A surface that sets carboxylates right beside greasy side chains asks two things of a binder at once. The hydrocarbon is best hidden from water, while the charged groups must either stay wet or find polar partners. The site considered here, on a response regulator receiver domain-containing protein from Oxalobacteraceae, posed that problem to a 71-residue minibinder. Nothing was tested at the bench, and all the structures and effects on binding were computed.

The target had this sequence: MSPAHHTRVLIVDDNRDAADLLSELLIINGYTTRTAYDGFMALDAAMSFEPEIVILDLGMPKYSGNEVAPMLRQVKKLENAYIIALTAWGDAESRALTSRTGFDLHLTKSVTMQELLGAVKAGRMRSATL

The binder began as: PPPPELSDEQLRQIGAIVSRLINRRLRRGDPEGTVLARLLYEAGYLLPDYDPELYRDEDGEPAVRFVPKPQ

In silico complex, binder last:
């Protein structure tokens, strides 16, 4: 039985099946979640849900994660949010870009469930120590 | 040392999640083949040591369980 975390996680991915699966996985691990399937939904949800952790797909068609993350960082309520980038690409240039645009961690979309849960837990623990 | 393994309870919970998502998409009218292909593809990355096993549940609805891959 997973402990209750109360930690709020926003998942942003235009692939609804991936987003919904990840959302349900986090729920059974004790997180409170919301999904957003495009950048506009993500900005709206960020203001109303006030996530502590954001998992953000960089490859979305209208507002890429590189465009959304700086906008999220300008929201006062999210200044300390832990933002995880998900991408199909893991090259050094992509990682350098995400470091410049306000992401805290960069993962490829091929990560296992245990790796992803570990990254989310690290974001939760980082928040708890600030 | 070997990678951490999922418990039988965790595997049952993940199977239930995938089954619930499949049925929600089917009730929405999405094509069955597409729903299965997409959800099982995503689950395959998350559970690399397990195979999905399709079956019909007690109500006759499509369902999934995850079993260890053969050695």
């Amino acid at each position: 039985m997973s402990p209750a975390h109360h930690t709020r996680v926003l998942i942003v991915d235009d692939n609804r099946d991936a987003a919904d699966l990840l959302s349900e996985l986090l729920i059974i691990n004790g997180y409170t979640t919301r999904t957003a399937y495009d950048g506009f939904m993500a900005l709206d949800a960020a203001m109303s849900f006030e996530p502590e952790i954001v998992i953000l797909d960089l490859g979305m068609p209208k507002y890429s994660g590189n465009e959304v993350a700086p906008m999220l960082r300008q929201v006062k309520k999210l200044e300390n949010a832990y933002i995880i980038a998900l991408t199909a690409w893991g090259d050094a240039e992509s990682r350098a870009l995400t470091s410049r645009t306000g992401f805290d961690l960069h993962l490829t979309k091929s990560v296992t469930m245990q790796e992803l849960l570990g990254a989310v837990k690290a974001g939760r623990m980082r928040s708890a120590t600030l | 040392p070997p990678p951490p393994e999922l418990s039988d309870e965790q595997l049952r919970q993940i199977g239930a999640i995938v089954s619930r998502l499949i049925n929600r998409r089917l009730r929405r009218g999405d094509p069955e083949g597409t729903v299965l292909a997409r959800l099982l593809y995503e689950a395959g990355y998350l559970l690399p040591d397990y195979d999905p096993e399709l079956y019909r549940d007690e109500d006759g609805e499509p369902a999934v369980r995850f079993v260890p891959k053969p050695q």

This starting design, the first to serve as the current lead, could not be placed reliably on the target. Each mutant was built from the current lead and judged against it.

The first mutant combined E5R in the binder's opening loop, L21N in helix 1 and E42T in helix 2, and predicted affinity decreased. Together they reversed one charge, removed another and made a hydrophobic position polar. Neither design had a trustworthy binding mode, so contacts could not explain the loss.

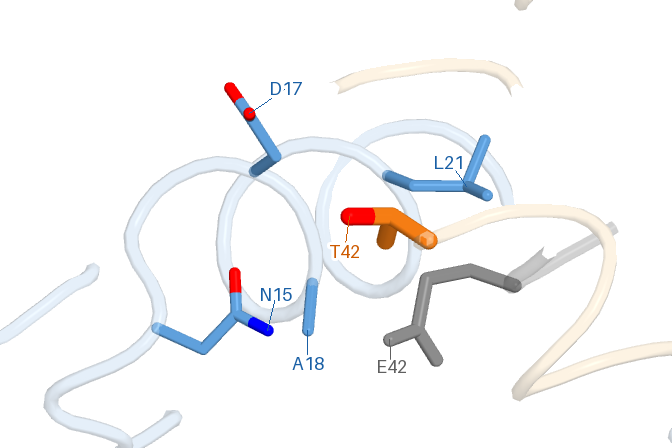
E42T near target Asn15, Asp17, Ala18 and Leu21, with the old side chain in gray, the new one in orange and target residues in blue. Each close-up shows one of several predicted models, with close polar atoms joined by dashes; some don't hold up in repeat predictions, and the text doesn't count them.

L39D, alone in helix 2, was expected to hurt. Aspartate is charged and supports a helix less well than leucine, but with the binder's placement still uncertain, either explanation was only a guess.

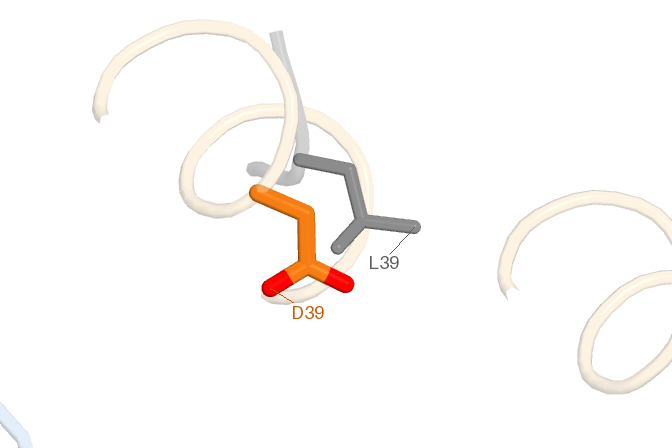
The L39D replacement, with the old binder laid onto the new pose.

I14V and L21F in helix 1, with Y45L in helix 2, gave a predicted loss. This reshaping of largely hydrophobic side chains produced no convincing complex, and the blame could not be divided among them.

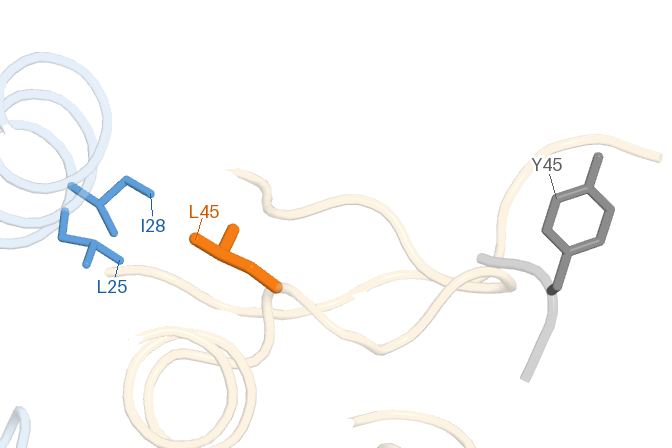
Y45L beside target Leu25 and Ile28, with the old binder overlaid on the new pose.

Predicted affinity decreased with the combination of P4H in the opening loop, L21I in helix 1, and R38H and Y45T in helix 2. Isoleucine and threonine branch close to the backbone, which can cost helix stability, though there were no dependable contacts to interpret.

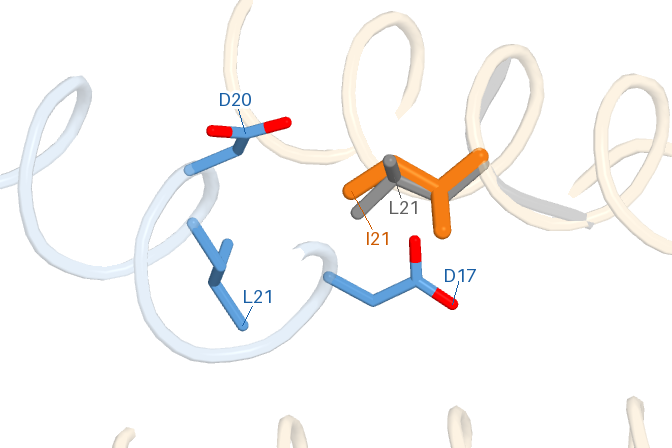
L21I near target Asp17, Asp20 and Leu21, with the old binder superimposed on the new pose.

R24H in helix 1, joined by R38M and L39F in helix 2, was expected to hurt. Giving up two arginines might have weakened attraction to an acidic site, but the binding mode remained unresolved. The starting design stayed the current lead.

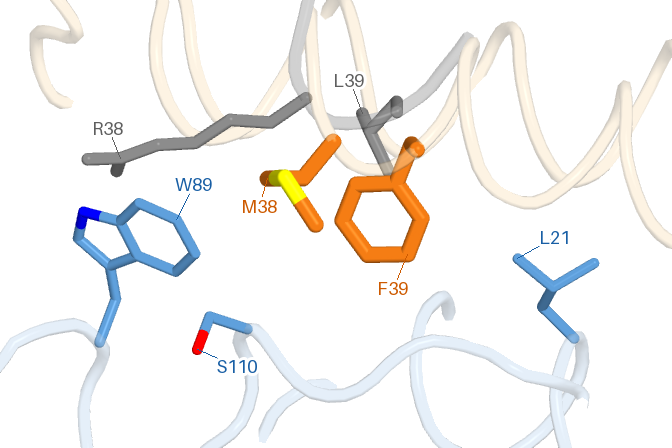
R38M and L39F with target Leu21, Trp89 and Ser110, the old binder laid onto the new pose.

I17V in helix 1 brought a predicted gain and was carried forward. The binder now took up a well-defined position, with its Val17 nestled against target Glu24, Leu25 and Ile28. Valine is one carbon smaller than isoleucine and still hydrophobic, so it may have let the helix settle more closely against this patch.

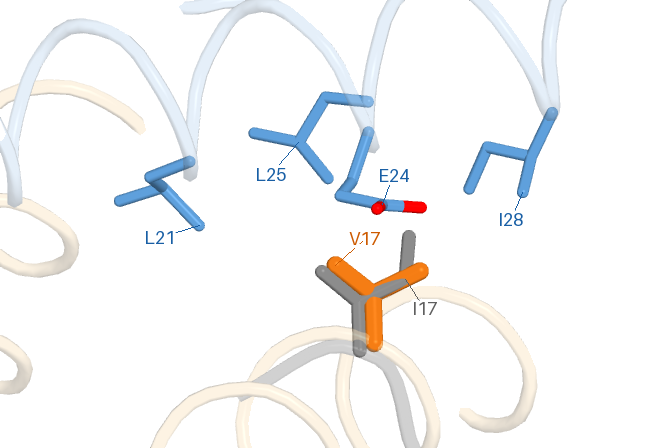
I17V among target Leu21, Glu24, Leu25 and Ile28.

With L11A in helix 1, G33A in helix 2 and L47Y in the loop beyond it, predicted affinity decreased sharply. None of the original residues had touched the target consistently, yet the mutant lost its defined placement. The contacts offered no explanation, although shrinking binder Leu11 might have disturbed the binder's own fold.

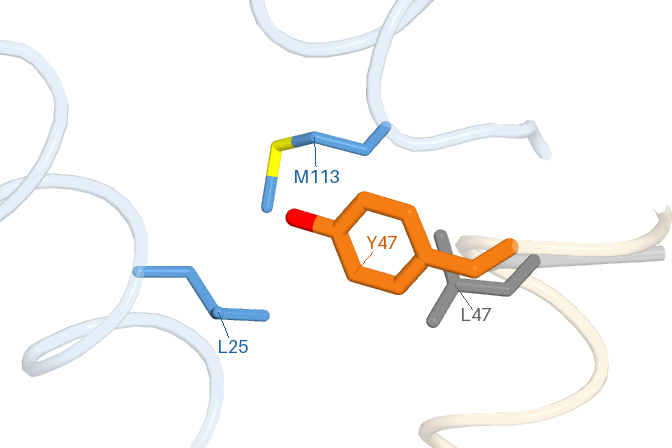
L47Y alongside target Leu25 and Met113.

R25Y, by itself in helix 1, caused a large predicted loss. Binder Arg25 had formed salt bridges with target Asp17 and Asp20, and with neutral tyrosine in its place the complex became uncertain. At this stage, the design seemed to depend on that charge pairing.

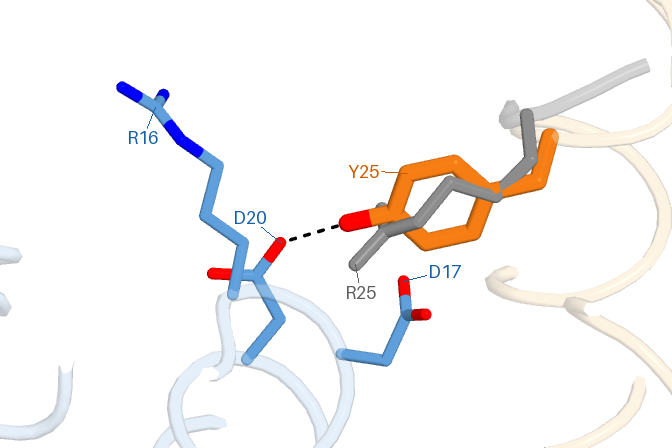
R25Y facing target Arg16, Asp17 and Asp20.

R25Y together with G33A, L47Y and the helix 2 replacement Y45K produced a large predicted gain, and all four entered the current lead. Binder Tyr25 traded the old salt bridges for a hydrogen bond to target Asp20. Binder Tyr47 lay against target Leu25 and Met113, whereas the leucine had made no lasting contact. Binder Tyr45 had rested on target Ser110, while the lysine only grazed Ser110, Val111 and Thr112, and binder position 33 stayed out of the interface. Elsewhere, binder Arg38 met target Asp17, and binder Leu6 left target Gln114.

Three of these replacements had already appeared in losing mutants, so their value evidently depended on their company. Perhaps the new hydrophobic contact made the salt bridges dispensable, but no single replacement could claim the gain.

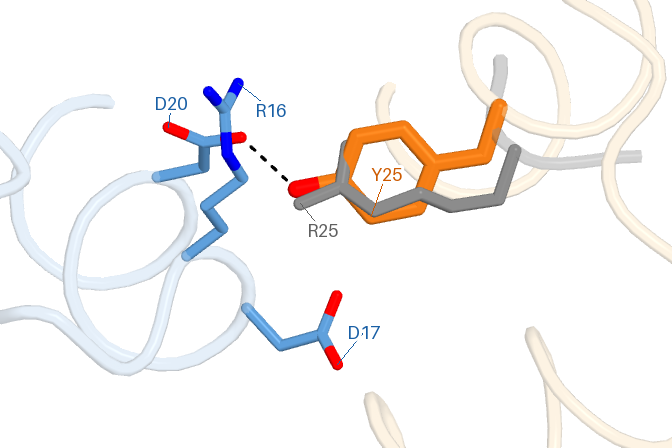
R25Y in the combined mutant, with target Arg16, Asp17 and Asp20.

L46T in helix 2 was expected to hurt badly. Binder Leu46 had pressed against target Leu21 and Met113 and shared a backbone hydrogen bond with Met113. Threonine kept both neighbors but lost the bond. Binder Pro48 also parted from target Thr112, although binder Leu6 regained target Gln114. The longer leucine probably helped align the two backbones, an example of how a side chain can support a bond it does not itself make.

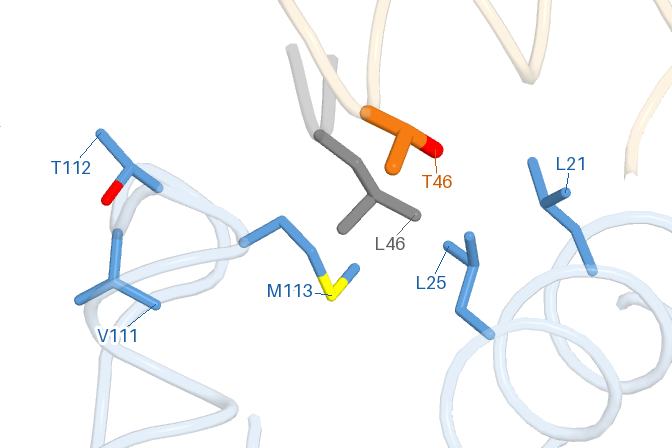
L46T surrounded by target Leu21, Leu25, Val111, Thr112 and Met113.

Combining R27A in helix 1 with E42Q and Y47H led to a steep predicted loss. Binder position 27 had no lasting target partner before or after. Binder Gln42 still lay against target Asp17 and Ala18 but lacked the glutamate's hydrogen bond to Asn15, plausibly because an amide is a weaker acceptor than a carboxylate. Binder His47 did not keep the tyrosine's hold on target Leu25 and Met113, and binder Ile14 lost Leu25 too. Polar and hydrophobic contacts vanished together, so their costs could not be separated.

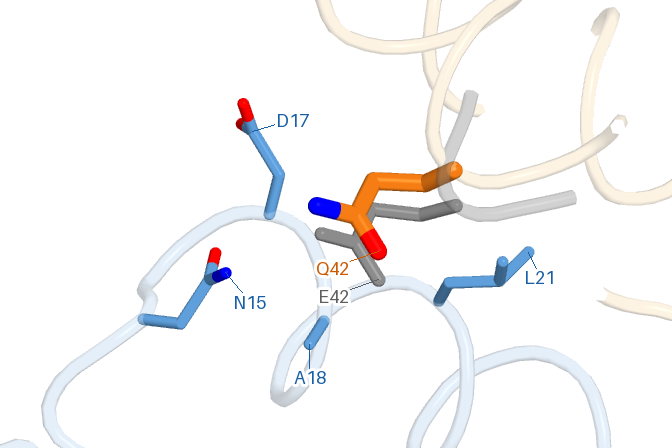
E42Q next to target Asn15, Asp17, Ala18 and Leu21.

E5L in the opening loop left predicted affinity essentially unchanged and was not kept. Binder Glu5 had hydrogen bonded to target Gln114, which leucine merely brushed. A bond from a presumably flexible loop may be worth little when water can serve both partners.

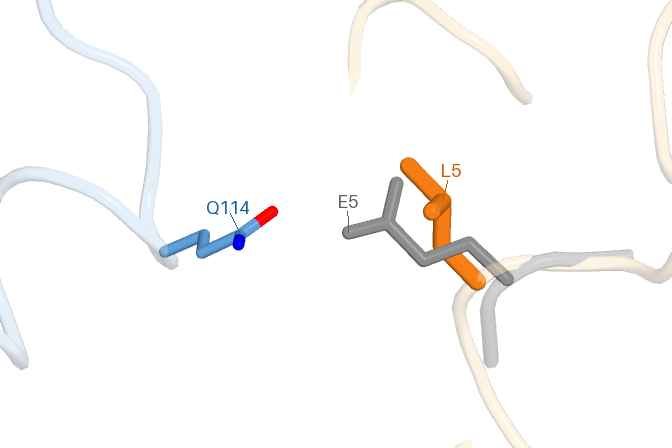
E5L shown with target Gln114.

After L39P in helix 2, predicted affinity decreased greatly. Binder Leu39 had leaned on target Asp17, and the mutant had no reliable binding mode. Proline lacks the backbone NH that a helix needs, so the damage likely reached beyond the local contact.

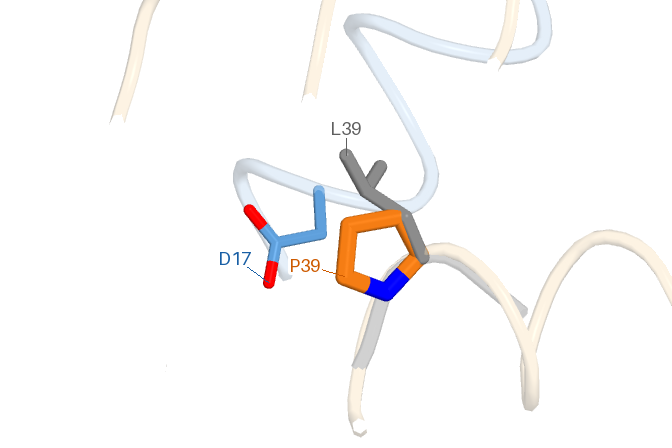
L39P beside target Asp17.

V17L, R24L and L46H, spread over both helices, were expected to hurt severely. In the current lead, Val17 had fitted against target Glu24, Leu25 and Ile28, binder Arg24 had formed a salt bridge with target Glu24, and binder Leu46 had engaged target Leu21 and Met113. With all three altered, the binder could no longer be positioned with confidence, and any of them could have been responsible.

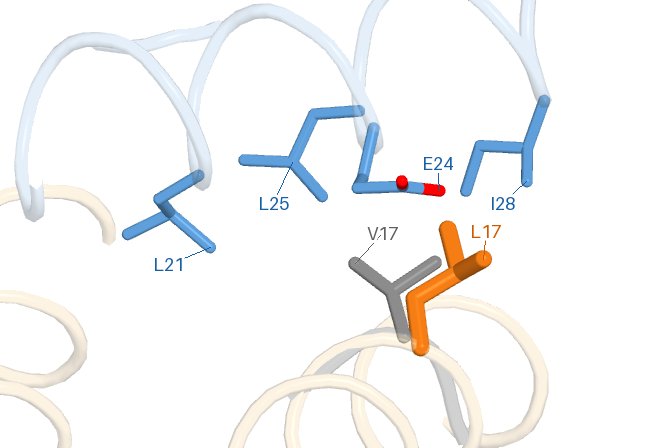
V17L with target Leu21, Glu24, Leu25 and Ile28, the mutant laid onto the earlier design's pose.

A mutant carrying R24Q, Y25F, Y47F and the helix 2 replacement A43V showed a large predicted loss. It removed the charge that had paired with target Glu24, the hydroxyl presumably bonded to target Asp20, and the hydroxyl of the ring lying on target Leu25 and Met113. It also added bulk where binder Ala43 had just reached target Leu21. Each change looked modest, but together they left no dependable complex to inspect.

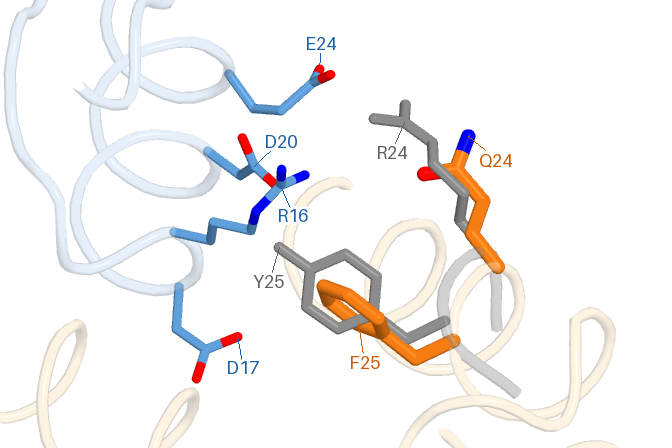
Y25F and R24Q near target Arg16, Asp17, Asp20 and Glu24, with the mutant overlaid on the earlier design's pose.

Y47A alone decreased predicted affinity. Alanine lost the tyrosine's contacts with target Leu25 and Met113. Binder Leu6 and Gln10 picked up target Met113, and binder Gln13 settled on target Ile28, without making up the difference. This isolated the contribution of binder Tyr47 and suggested that its large ring was useful for reaching the hydrophobic patch from the loop.

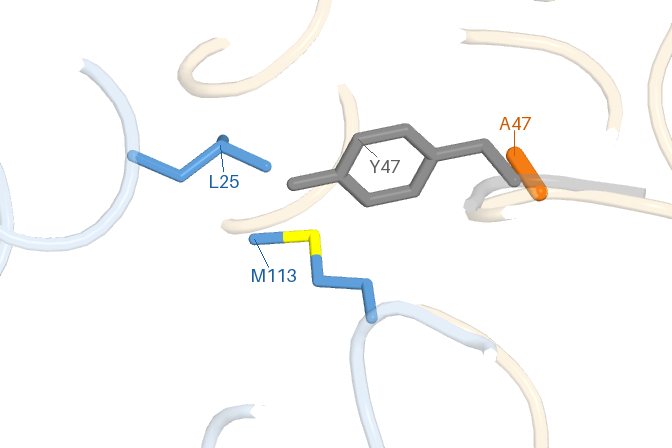
Y47A opposite target Leu25 and Met113.

Q13E in helix 1, with T34D and L36A in helix 2, was expected to help, and this mutant became the current lead. Binder Gln13 had only skimmed target Ile28, whereas glutamate sat firmly against it, presumably using the hydrocarbon part of its side chain. Binder positions 34 and 36 made no sustained target contact in either form. They could still have acted through the fold, so the gain belonged to the set.

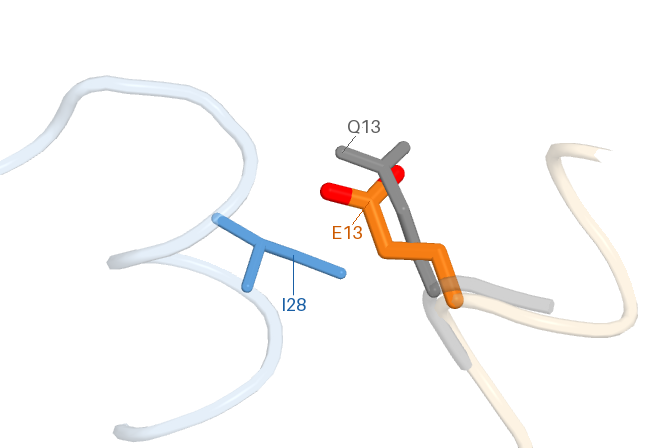
Q13E next to target Ile28.

R24L in helix 1 resulted in a large predicted loss. The salt bridge to target Glu24 disappeared, leucine found no partner of its own, and binder Glu42 slipped off target Asp17. Earlier mutants had replaced this arginine only alongside other residues, and this one supported the inference that its charge pairing helped anchor the interface.

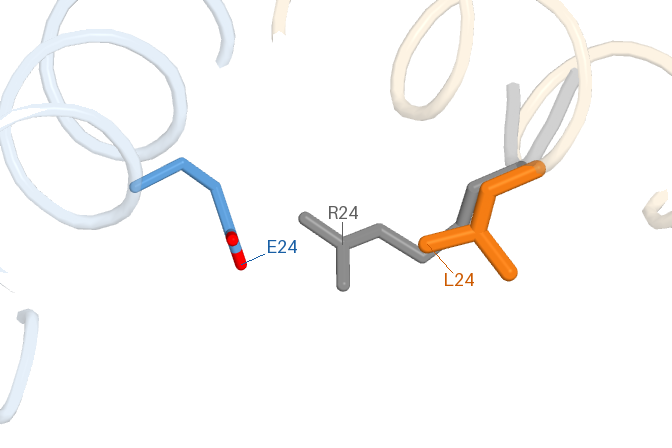
R24L across from target Glu24.

The best design overall carried Q13E, I17V, R25Y, G33A, T34D, L36A, Y45K and L47Y. It had a confidently modelled interface and a large predicted gain over the start.

Its sequence was: PPPPELSDEQLREIGAVVSRLINRYLRRGDPEADVAARLLYEAGKLYPDYDPELYRDEDGEPAVRFVPKPQ

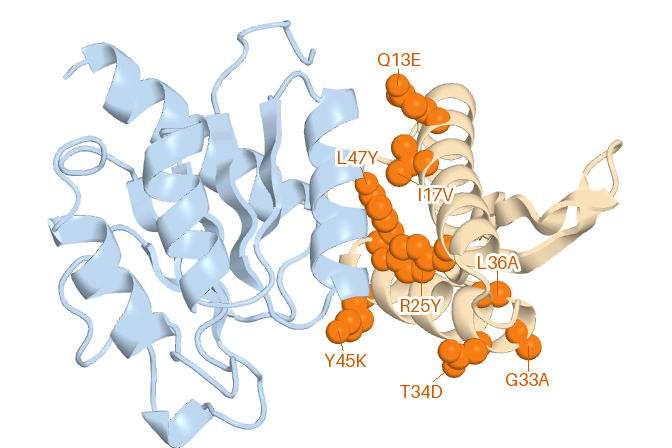
The whole final complex, with the target in pale blue, the binder in pale orange and the side chains that differ from the start as orange spheres.

For the target's hydrophobic surface, the predictions favored side chains of well-matched size. On binder helix 1, that meant a compact Val17 against target Glu24, Leu25 and Ile28, supported by binder Glu13 on target Ile28, binder Ile14 on target Leu25, and binder Leu21 on target Asp20 and Leu21. At the end of helix 2, they favored binder Leu46 with its backbone bond to target Met113, followed by a large aromatic Tyr47 over target Leu25 and Met113, while binder Pro48 rested on target Thr112.

Along the acidic side, the predictions favored polar partners, most clearly a positive binder Arg24 for target Glu24. In the best design, binder Arg38 formed a salt bridge with target Asp17, binder Leu39 lay against the same aspartate, and binder Glu42 and Tyr25 hydrogen bonded to target Asn15 and Asp20, respectively. Tyr25 was favored only with its accompanying replacements, and without them arginine did far better. The changes to avoid in the binder were removing the charge at 24, shrinking the side chains at 46 or 47, and putting proline or aspartate at 39.